# Designing a minibinder for a Cyanobium STAS domain

The binder covers a largely nonpolar surface on a STAS domain-containing protein from an unclassified Cyanobium, made up of a short helix, a loop and a neighboring strand. Every structure and outcome here is a model's prediction rather than an experimental finding.

Target sequence: MASSAIDIRTSMAAVDGLLVVSLPGELSDAVLNRIVADVTQRVTEDGIRGVILNLSTVTLLDLAEFQVLRHLVQTNEVLGVPTVLMGIRPGIAAYLCQMPITIDDLIFRVDMASALEACDG

Starting binder, 92 residues: SLTREEVIERLRKAFKRFAKRQKNPELTEEDLEEKLKQISKKIEKNDLALFVARGFLEMIENALDEDAKPSVISVLIKRLAESVIERIPDDR

This is the structural model for those sequences.
């Protein structure tokens, strides 16, 4: 956890094998690297059966930051751990959908109940 | 946050407002009805479609409220339709 000293706004909690990661309103390279490292460590060390990335408080998300999150989702999926994006703000979703990137292979859900269902499969 | 039904109804109203403002329509009322039908179908089945549609709805409503040029609103509606109808699968 080489950069953990600067990540003071990210929280993670696991309940029944589901890891819920609440992201801060604005992301930086350091914050994102910390999130990726922390999630990857939890997924590989514990009996985590699914990850929910809670984006409801994320107010700004540029293309590079999204691609880091996308890579994290892809890595978890390879490990057999479904990862769901929850609560993306409409303006961000509209922005990303206009970008020259693949977005339709990700799982988006409006709330925790539907995100939990998506992790169960 | 808005329900799927509320988003669809507000889109219908926004499209109707836009249709009344076009004097030489780039998007006919028939075009707008067809787009709304397809968008509504996607929103019912797909949460990403809902988020994207909400984002464009806010832009369209703001543009209508500010009396933006019809060409600007037409572009927003076309981008909404392209994003929701073409890029987002029905069953995701």
């Amino acid at each position: 956890m080489a950069s953990s000293a600067i990540d003071i706004r990210t929280s993670m909690a696991a309940v029944d094998g589901l890891l819920v990661v609440s992201l801060p309103g604005e992301l930086s390279d350091a914050v994102l690297n910390r999130i990726v490292a922390d999630v990857t460590q939890r997924v590989t060390e514990d009996g985590i059966r699914g990850v929910i990335l809670n984006l409801s408080t994320v107010t700004l998300l540029d293309l590079a930051e999204f691609q880091v999150l996308r890579h994290l989702v892809q890595t978890n999926e390879v490990l057999g751990v479904p990862t769901v994006l929850m609560g993306i703000r409409p303006g961000i979703a509209a922005y990303l959908c206009q970008m020259p990137i693949t977005i339709d292979d990700l799982i988006f859900r409006v709330d925790m109940a539907s995100a939990l269902e998506a992790c169960d499969g | 946050s808005l329900t799927r039904e509320e988003v669809i109804e507000r889109l219908r109203k926004a499209f109707k407002r836009f249709a009344k403002r076009q004097k030489n329509p780039e998007l006919t009322e028939e075009d707008l009805e067809e787009k709304l039908k397809q968008i509504s179908k996607k929103i019912e089945k797909n949460d990403l479609a809902l988020f994207v549609a909400r984002g464009f709805l806010e832009m369209i409503e703001n543009a209508l409220d500010e009396d933006a040029k019809p060409s600007v609103i037409s572009v927003l509606i076309k981008r909404l339709a392209e994003s929701v109808i073409e890029r987002i699968p029905d069953d995701r």

The starting binder meets this surface with its third and fourth helices and its final loop. Each design edits the running best and is compared with it.

## Design 1: Arg54 to Trp

Problem: Binder Arg54, in helix 3, rests against target Pro90. What happens with Trp here?

Solution: Computed binding goes up sharply, and the edit is kept. Trp54 also rests on Pro90, while binder Arg87 stops packing against target Cys97. An uncharged side chain may suit the nonpolar proline ring better.

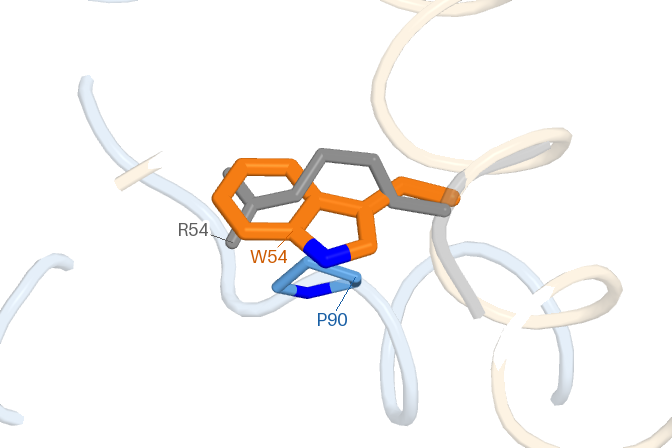
Arg54 to Trp beside target Pro90, with the old side chain gray, the new one orange and the target blue. Dashes in these pictures mark polar contacts in a single prediction; the discussion ignores those that don't recur across predictions.

## Design 2: Val52 to Thr

Problem: Binder Val52, in helix 3, contacts target Ala93 and Cys97. How does the similarly shaped Thr compare?

Solution: It is predicted to bind worse, so Val stays. Thr52 keeps Cys97 but loses Ala93, while Cys97 trades binder Ser83 for Leu48. A hydroxyl may fit this nonpolar spot less well, at least among these neighbors.

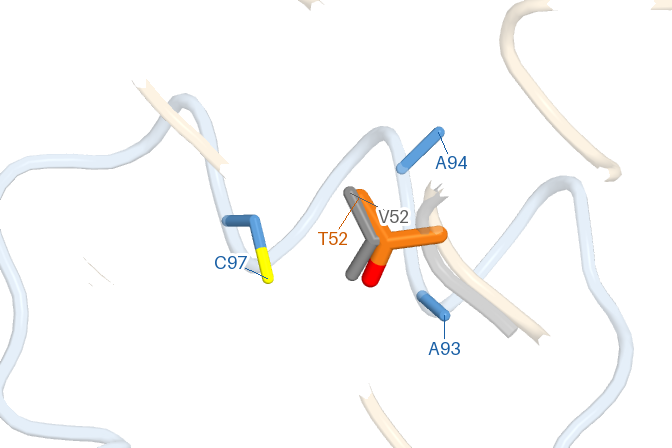
Val52 to Thr, with target Ala93, Ala94 and Cys97.

## Design 3: Trp54 to Gln and Arg87 to Lys

Problem: Binder Trp54 covers target Pro90, and Arg87, in helix 4, hydrogen-bonds to the target backbone at Cys97, Met99 and Ile101. What do Gln and Lys do together?

Solution: Computed binding is about level, and the running best stands. Gln54 still meets Pro90; Lys87 packs against Cys97 and bonds only to its backbone. Neither Trp nor Arg seems indispensable, though the edits could offset each other.

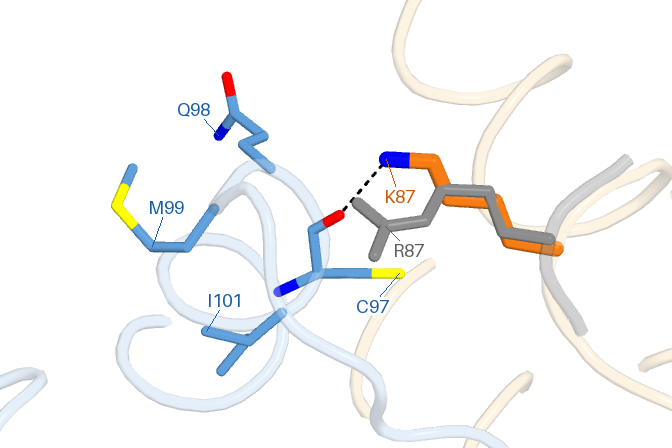
Arg87 to Lys, with target Cys97, Gln98, Met99 and Ile101.

## Design 4: Phe56 to Tyr

Problem: Binder Phe56, in helix 3, lies against target Ala94 and Gln98. What does adding a hydroxyl do?

Solution: The edit is computed to be unfavorable and is dropped. Tyr56 keeps both contacts and hydrogen-bonds to Gln98. That bond may not repay the cost of stripping water from the hydroxyl.

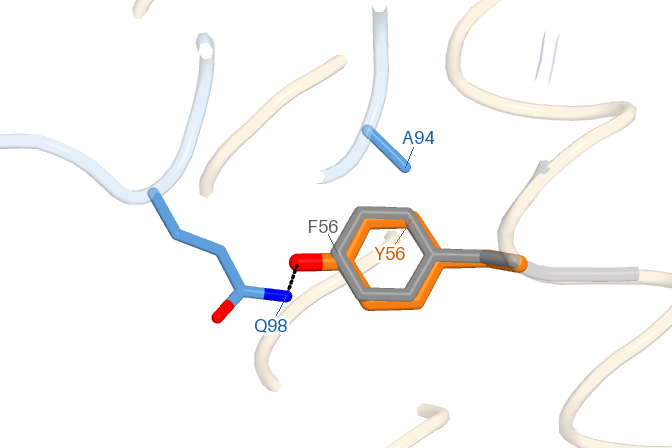
Phe56 to Tyr, with target Ala94 and Gln98.

## Design 5: Phe51 to Trp

Problem: Binder Phe51, in helix 3, sits against target Gly87, Ile88, Arg109 and Val110. How does Trp fare?

Solution: It is predicted to bind far worse, so Phe stays. The binder cannot be placed reliably, leaving the new contacts unknown. The larger ring probably lacks room.

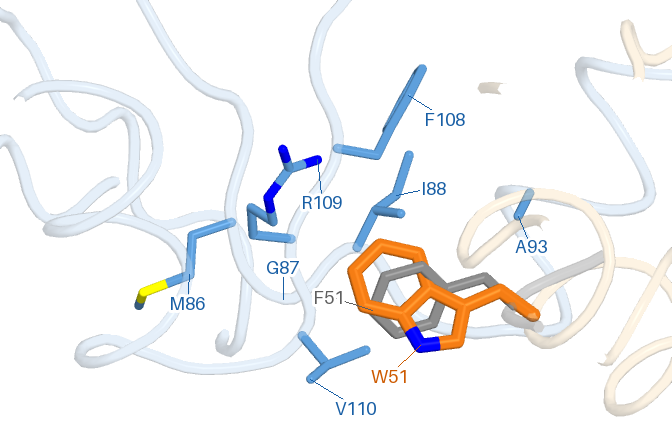
Phe51 to Trp, with target residues including Gly87, Ile88, Arg109 and Val110.

## Design 6: Gly55 to Val

Problem: Binder Gly55, in helix 3, only grazes target Pro90, Gly91 and Ala94. What follows from putting Val here?

Solution: Computed binding drops steeply, and Gly is retained. No dependable arrangement of the complex emerges. Glycine likely lets the helices approach closely, whereas a branched side chain would wedge them apart.

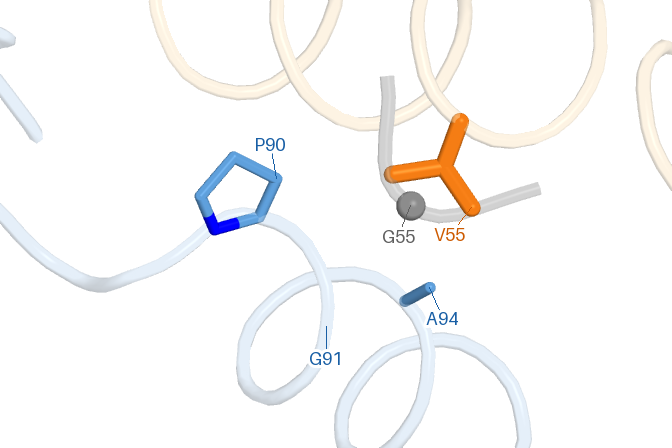
Gly55 to Val, with target Pro90, Gly91 and Ala94.

## Design 7: Arg79 to Leu and Arg87 to Asp

Problem: In binder helix 4, Arg79 brushes target Gln98, and Arg87 bonds to the backbone of Cys97, Met99 and Ile101. How do Leu and Asp compare?

Solution: The pair is computed to be strongly unfavorable and is discarded. The binder's placement is uncertain. Short, negative Asp cannot donate hydrogen bonds to backbone carbonyls as Arg can, which may matter, but Leu79 could contribute too.

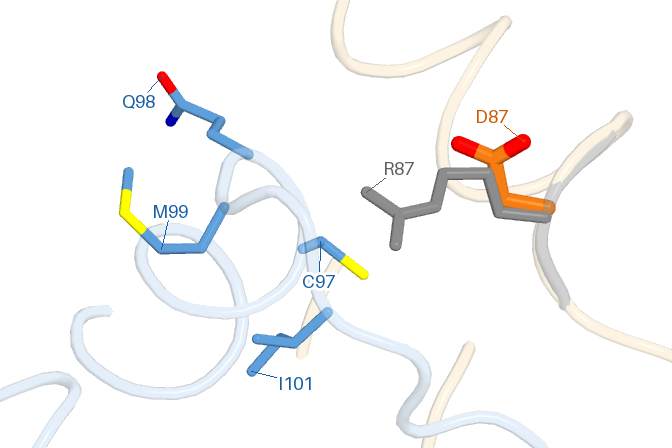
Arg87 to Asp, with target Cys97, Gln98, Met99 and Ile101.

## Design 8: Asp47 to Glu and Trp54 to Tyr

Problem: Binder Asp47, in helix 3, contacts target Arg109 and Val110 and bonds to the Val110 backbone; Trp54 covers Pro90. What do Glu and Tyr bring?

Solution: This design is predicted to bind much worse, and neither edit is kept. With no trustworthy model of the complex, the cause is unclear. Either Glu's extra length or the different ring could be responsible.

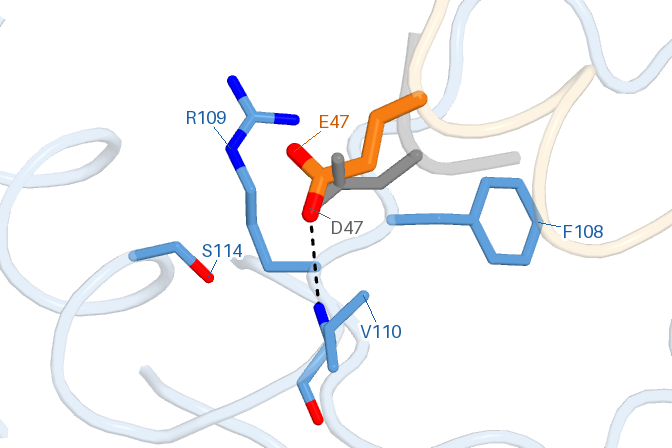
Asp47 to Glu, with target Phe108, Arg109, Val110 and Ser114.

## Design 9: Phe51 to Leu

Problem: Binder Phe51 touches target Gly87, Ile88, Arg109 and Val110. What happens with Leu?

Solution: Computed binding goes up, making this the running best. Leu51 keeps Val110, gives up the others and reaches Pro90. Together with the Trp result, this suggests a tight site that suits a moderately sized nonpolar residue.

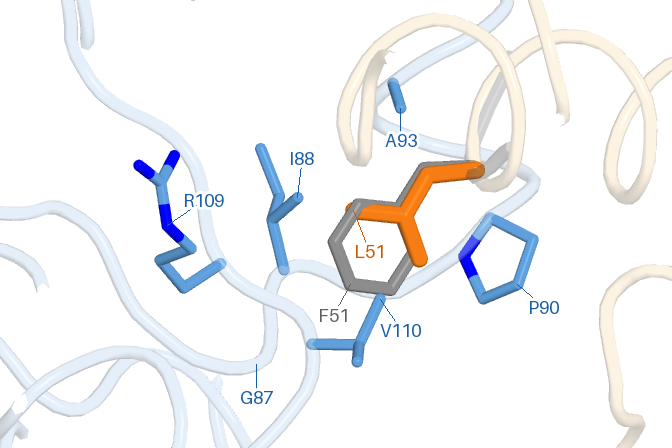
Phe51 to Leu, with target residues including Ile88, Pro90 and Val110.

## Design 10: Leu48 to Ile and Arg79 to Phe

Problem: Binder Leu48, in helix 3, nestles against target Ile103 and Phe108, while Arg79 skims Gln98. How do Ile and Phe fare?

Solution: Computed binding falls a long way, and both edits are dropped. Ile48 keeps Phe108 but loses Ile103, and Phe79 hardly meets Gln98. Ile's earlier branching may spoil the fit, though the edits' effects cannot be separated.

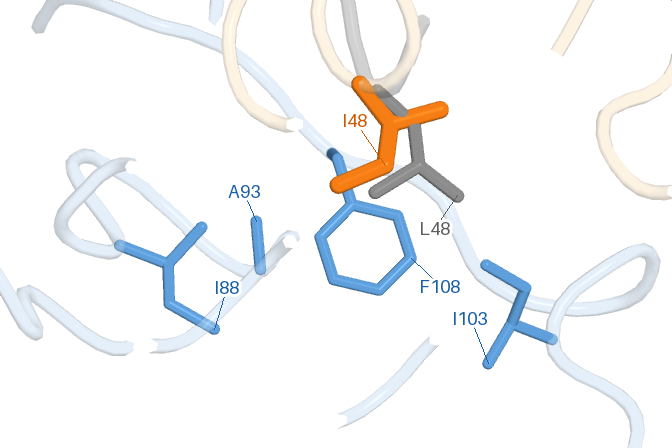
Leu48 to Ile, with target Ile88, Ala93, Ile103 and Phe108.

## Design 11: Phe56 to Asn and Arg79 to Met

Problem: Binder Phe56 contacts target Ala94 and Gln98, and Arg79 lightly touches Gln98. What results from Asn and Met?

Solution: The combination is computed to be highly unfavorable and is set aside. Asn56 only grazes Ala94, Met79 settles against Gln98, and binder Ser83 loses Cys97. Met plausibly cannot replace the cover the ring provided, though neither edit is isolated.

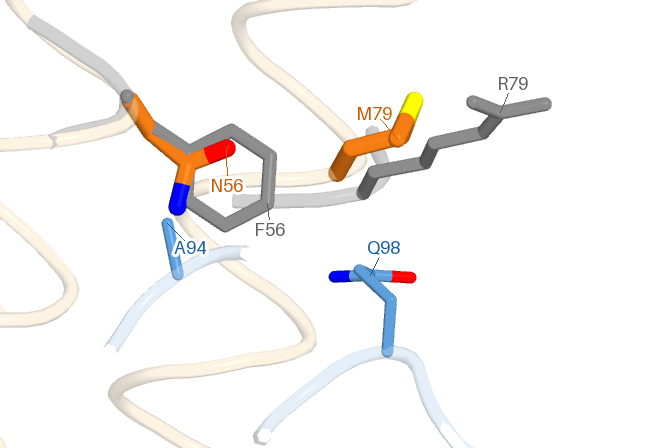
Phe56 to Asn and Arg79 to Met, with target Ala94 and Gln98.

## Design 12: Leu50 to Tyr and Val52 to Thr

Problem: In binder helix 3, Leu50 scarcely reaches target Val110, and Val52 now contacts Ala93, Ala94 and Cys97. What do Tyr and Thr do together?

Solution: The design is predicted to bind better, and both edits carry forward. Tyr50 lies against Val110, while Thr52 keeps only Cys97. Binder Leu51 gains Ile88, Arg79 hydrogen-bonds to Gln98, Leu48 trades Ile103 for Cys97, and Ser83 loses Cys97. Since Thr alone was unfavorable, Tyr's added cover may drive the gain, but that earlier test lacked Leu51.

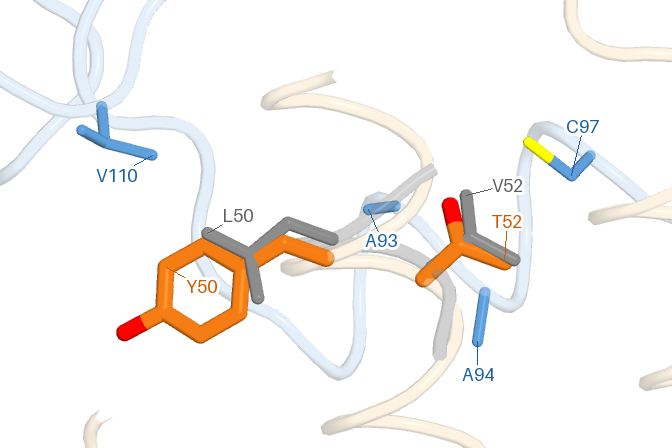
Leu50 to Tyr and Val52 to Thr, with target Ala93, Ala94, Cys97 and Val110.

## Design 13: Arg79 to His and Arg87 to Gln

Problem: Binder Arg79 bonds to target Gln98; Arg87 packs against Cys97 and bonds to the backbone there and at Met99 and Ile101. How do His and Gln compare?

Solution: Computed binding goes down, so the arginines stay. His79 just brushes Gln98, and Gln87 retains only its Cys97 contacts. Cys97 also trades binder Leu48 for Ser83. Shorter reach or lost positive charge at either position may be responsible.

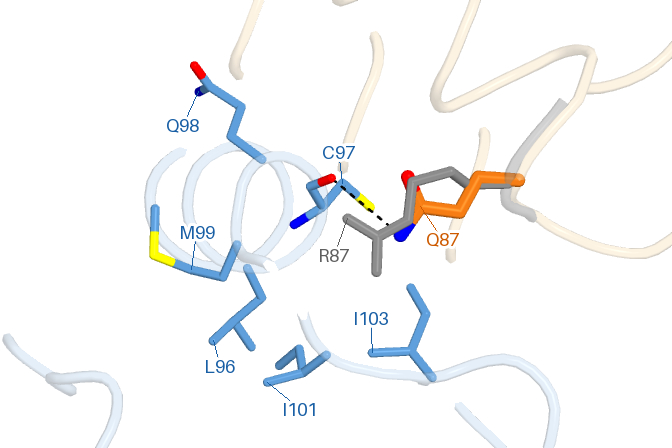
Arg87 to Gln, with target residues including Cys97, Met99 and Ile101.

## Design 14: Asp47 to Glu and Thr52 to Lys

Problem: Binder Asp47 meets target Arg109 and Val110, bonding to the latter's backbone, and Thr52 touches Cys97. What follows from Glu and Lys?

Solution: The pair is predicted to bind far worse and is not kept. Glu47 preserves Asp's contacts, and Lys52 adds Ile103 and a salt bridge to Asp104. Neighbors shift: binder Leu51 loses Ile88, and Arg87 its bond to Cys97, while Phe56 gains Cys97 and Met59 gains Ala94. Crowding a charged Lys into this patch may be costly, but Glu47 also appears in Design 8 and remains suspect.

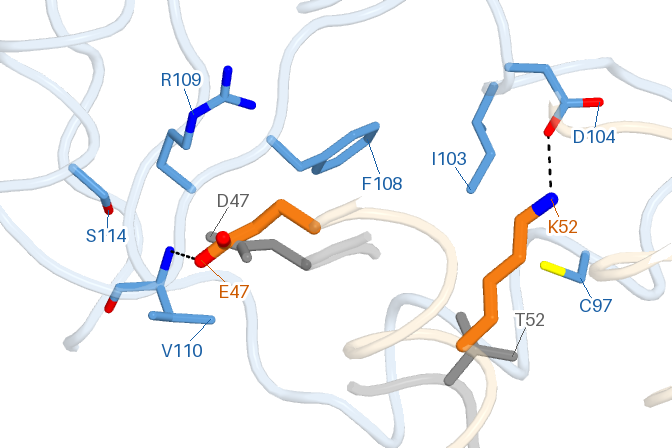
Asp47 to Glu and Thr52 to Lys, with target residues including Cys97, Ile103, Asp104, Arg109 and Val110.

## Design 15: Pro89 to Val

Problem: Binder Pro89, in the final loop, leans on target Asp104. What does Val do?

Solution: Computed binding barely moves, and Pro stays. Val89 still meets Asp104. Binder Asp91 gains a salt bridge to Arg109 while Arg92 loses Asp105 and Arg109, changes that may cancel.

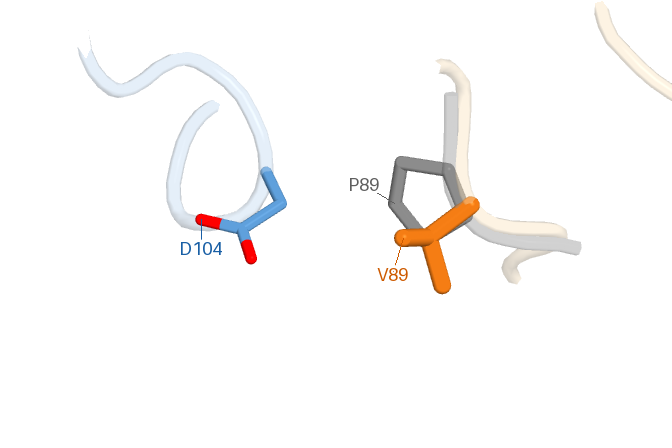
Pro89 to Val, with target Asp104.

## Design 16: Arg92 to Lys

Problem: The binder's last residue, Arg92, touches target Asp105 and makes a backbone hydrogen bond with Arg109. How does Lys compare?

Solution: It is predicted to bind about as well, leaving the running best unchanged. Lys92 keeps those contacts and adds Leu106. Either long, positive side chain seems to serve.

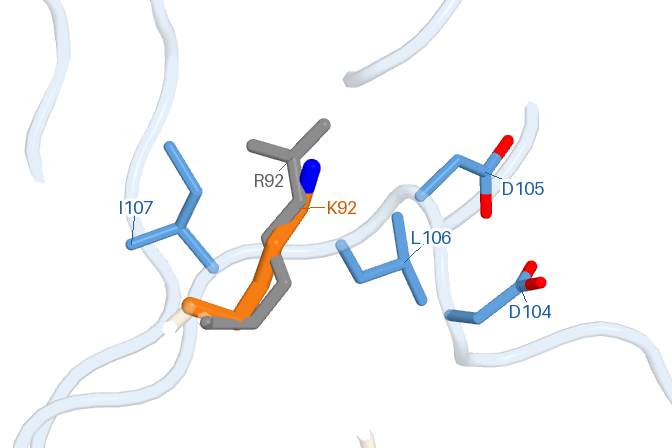
Arg92 to Lys, with target Asp104, Asp105, Leu106 and Ile107.

## Design 17: Leu48 to Tyr

Problem: Binder Leu48 now contacts target Cys97 and Phe108. What happens with Tyr?

Solution: The edit is computed to be unfavorable, so Leu stays. Tyr48 adds Ile88, Ala93, Ile103 and a hydrogen bond to the Ala93 backbone, while Ser83 replaces Arg87 in packing against Cys97. The extra contacts do not explain the outcome; crowding is one possibility.

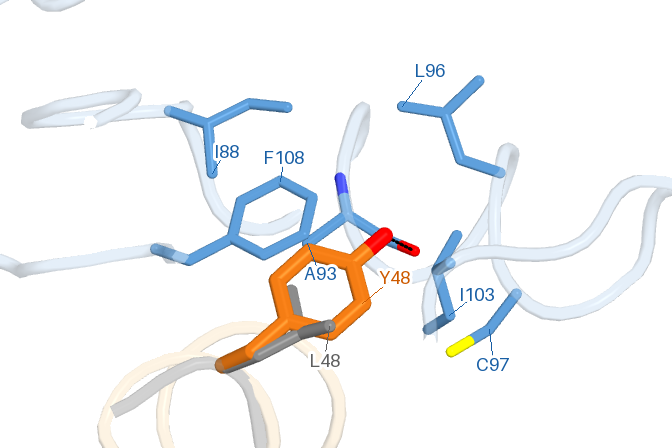
Leu48 to Tyr, with target residues including Ile88, Ala93, Cys97, Ile103 and Phe108.

## The overall best

Design 12 is the overall best, carrying Leu50 to Tyr, Phe51 to Leu, Val52 to Thr and Arg54 to Trp. It is predicted to bind far better than the start, with a confidently modelled interface.

Final binder: SLTREEVIERLRKAFKRFAKRQKNPELTEEDLEEKLKQISKKIEKNDLAYLTAWGFLEMIENALDEDAKPSVISVLIKRLAESVIERIPDDR

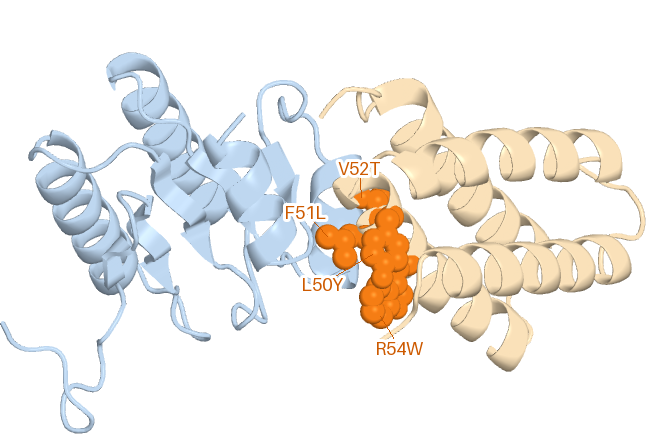
The final complex, with the target pale blue, the binder pale orange and side chains that differ from the start as orange spheres.

## What this target wants

The predictions favor a closely fitted, mostly nonpolar face on binder helix 3. Leu48 meets target Cys97 and Phe108, Leu51 fits among Ile88, Pro90 and Val110, and Phe56 covers Ala94 and Gln98. Trp54 is preferred to Arg over Pro90, and Gly55 leaves room for a close approach. Tyr50 on Val110 is favored together with a small residue, Thr52, on Cys97.

Around this face, the predictions favor keeping Asp47 at the target's Val110 backbone, Arg79 near Gln98 and a long, positive hydrogen-bond donor at binder position 87, although these are tested only in paired edits. Binder positions 89 and 92 tolerate the modest swaps tried.

They disfavor Trp at binder position 51, Val at 55 and Tyr at 48 or 56, and the paired edits warn against Glu47, Ile48, Lys52, Asn56 and Asp87. On this surface, an extra contact or hydrogen bond does not by itself raise predicted binding.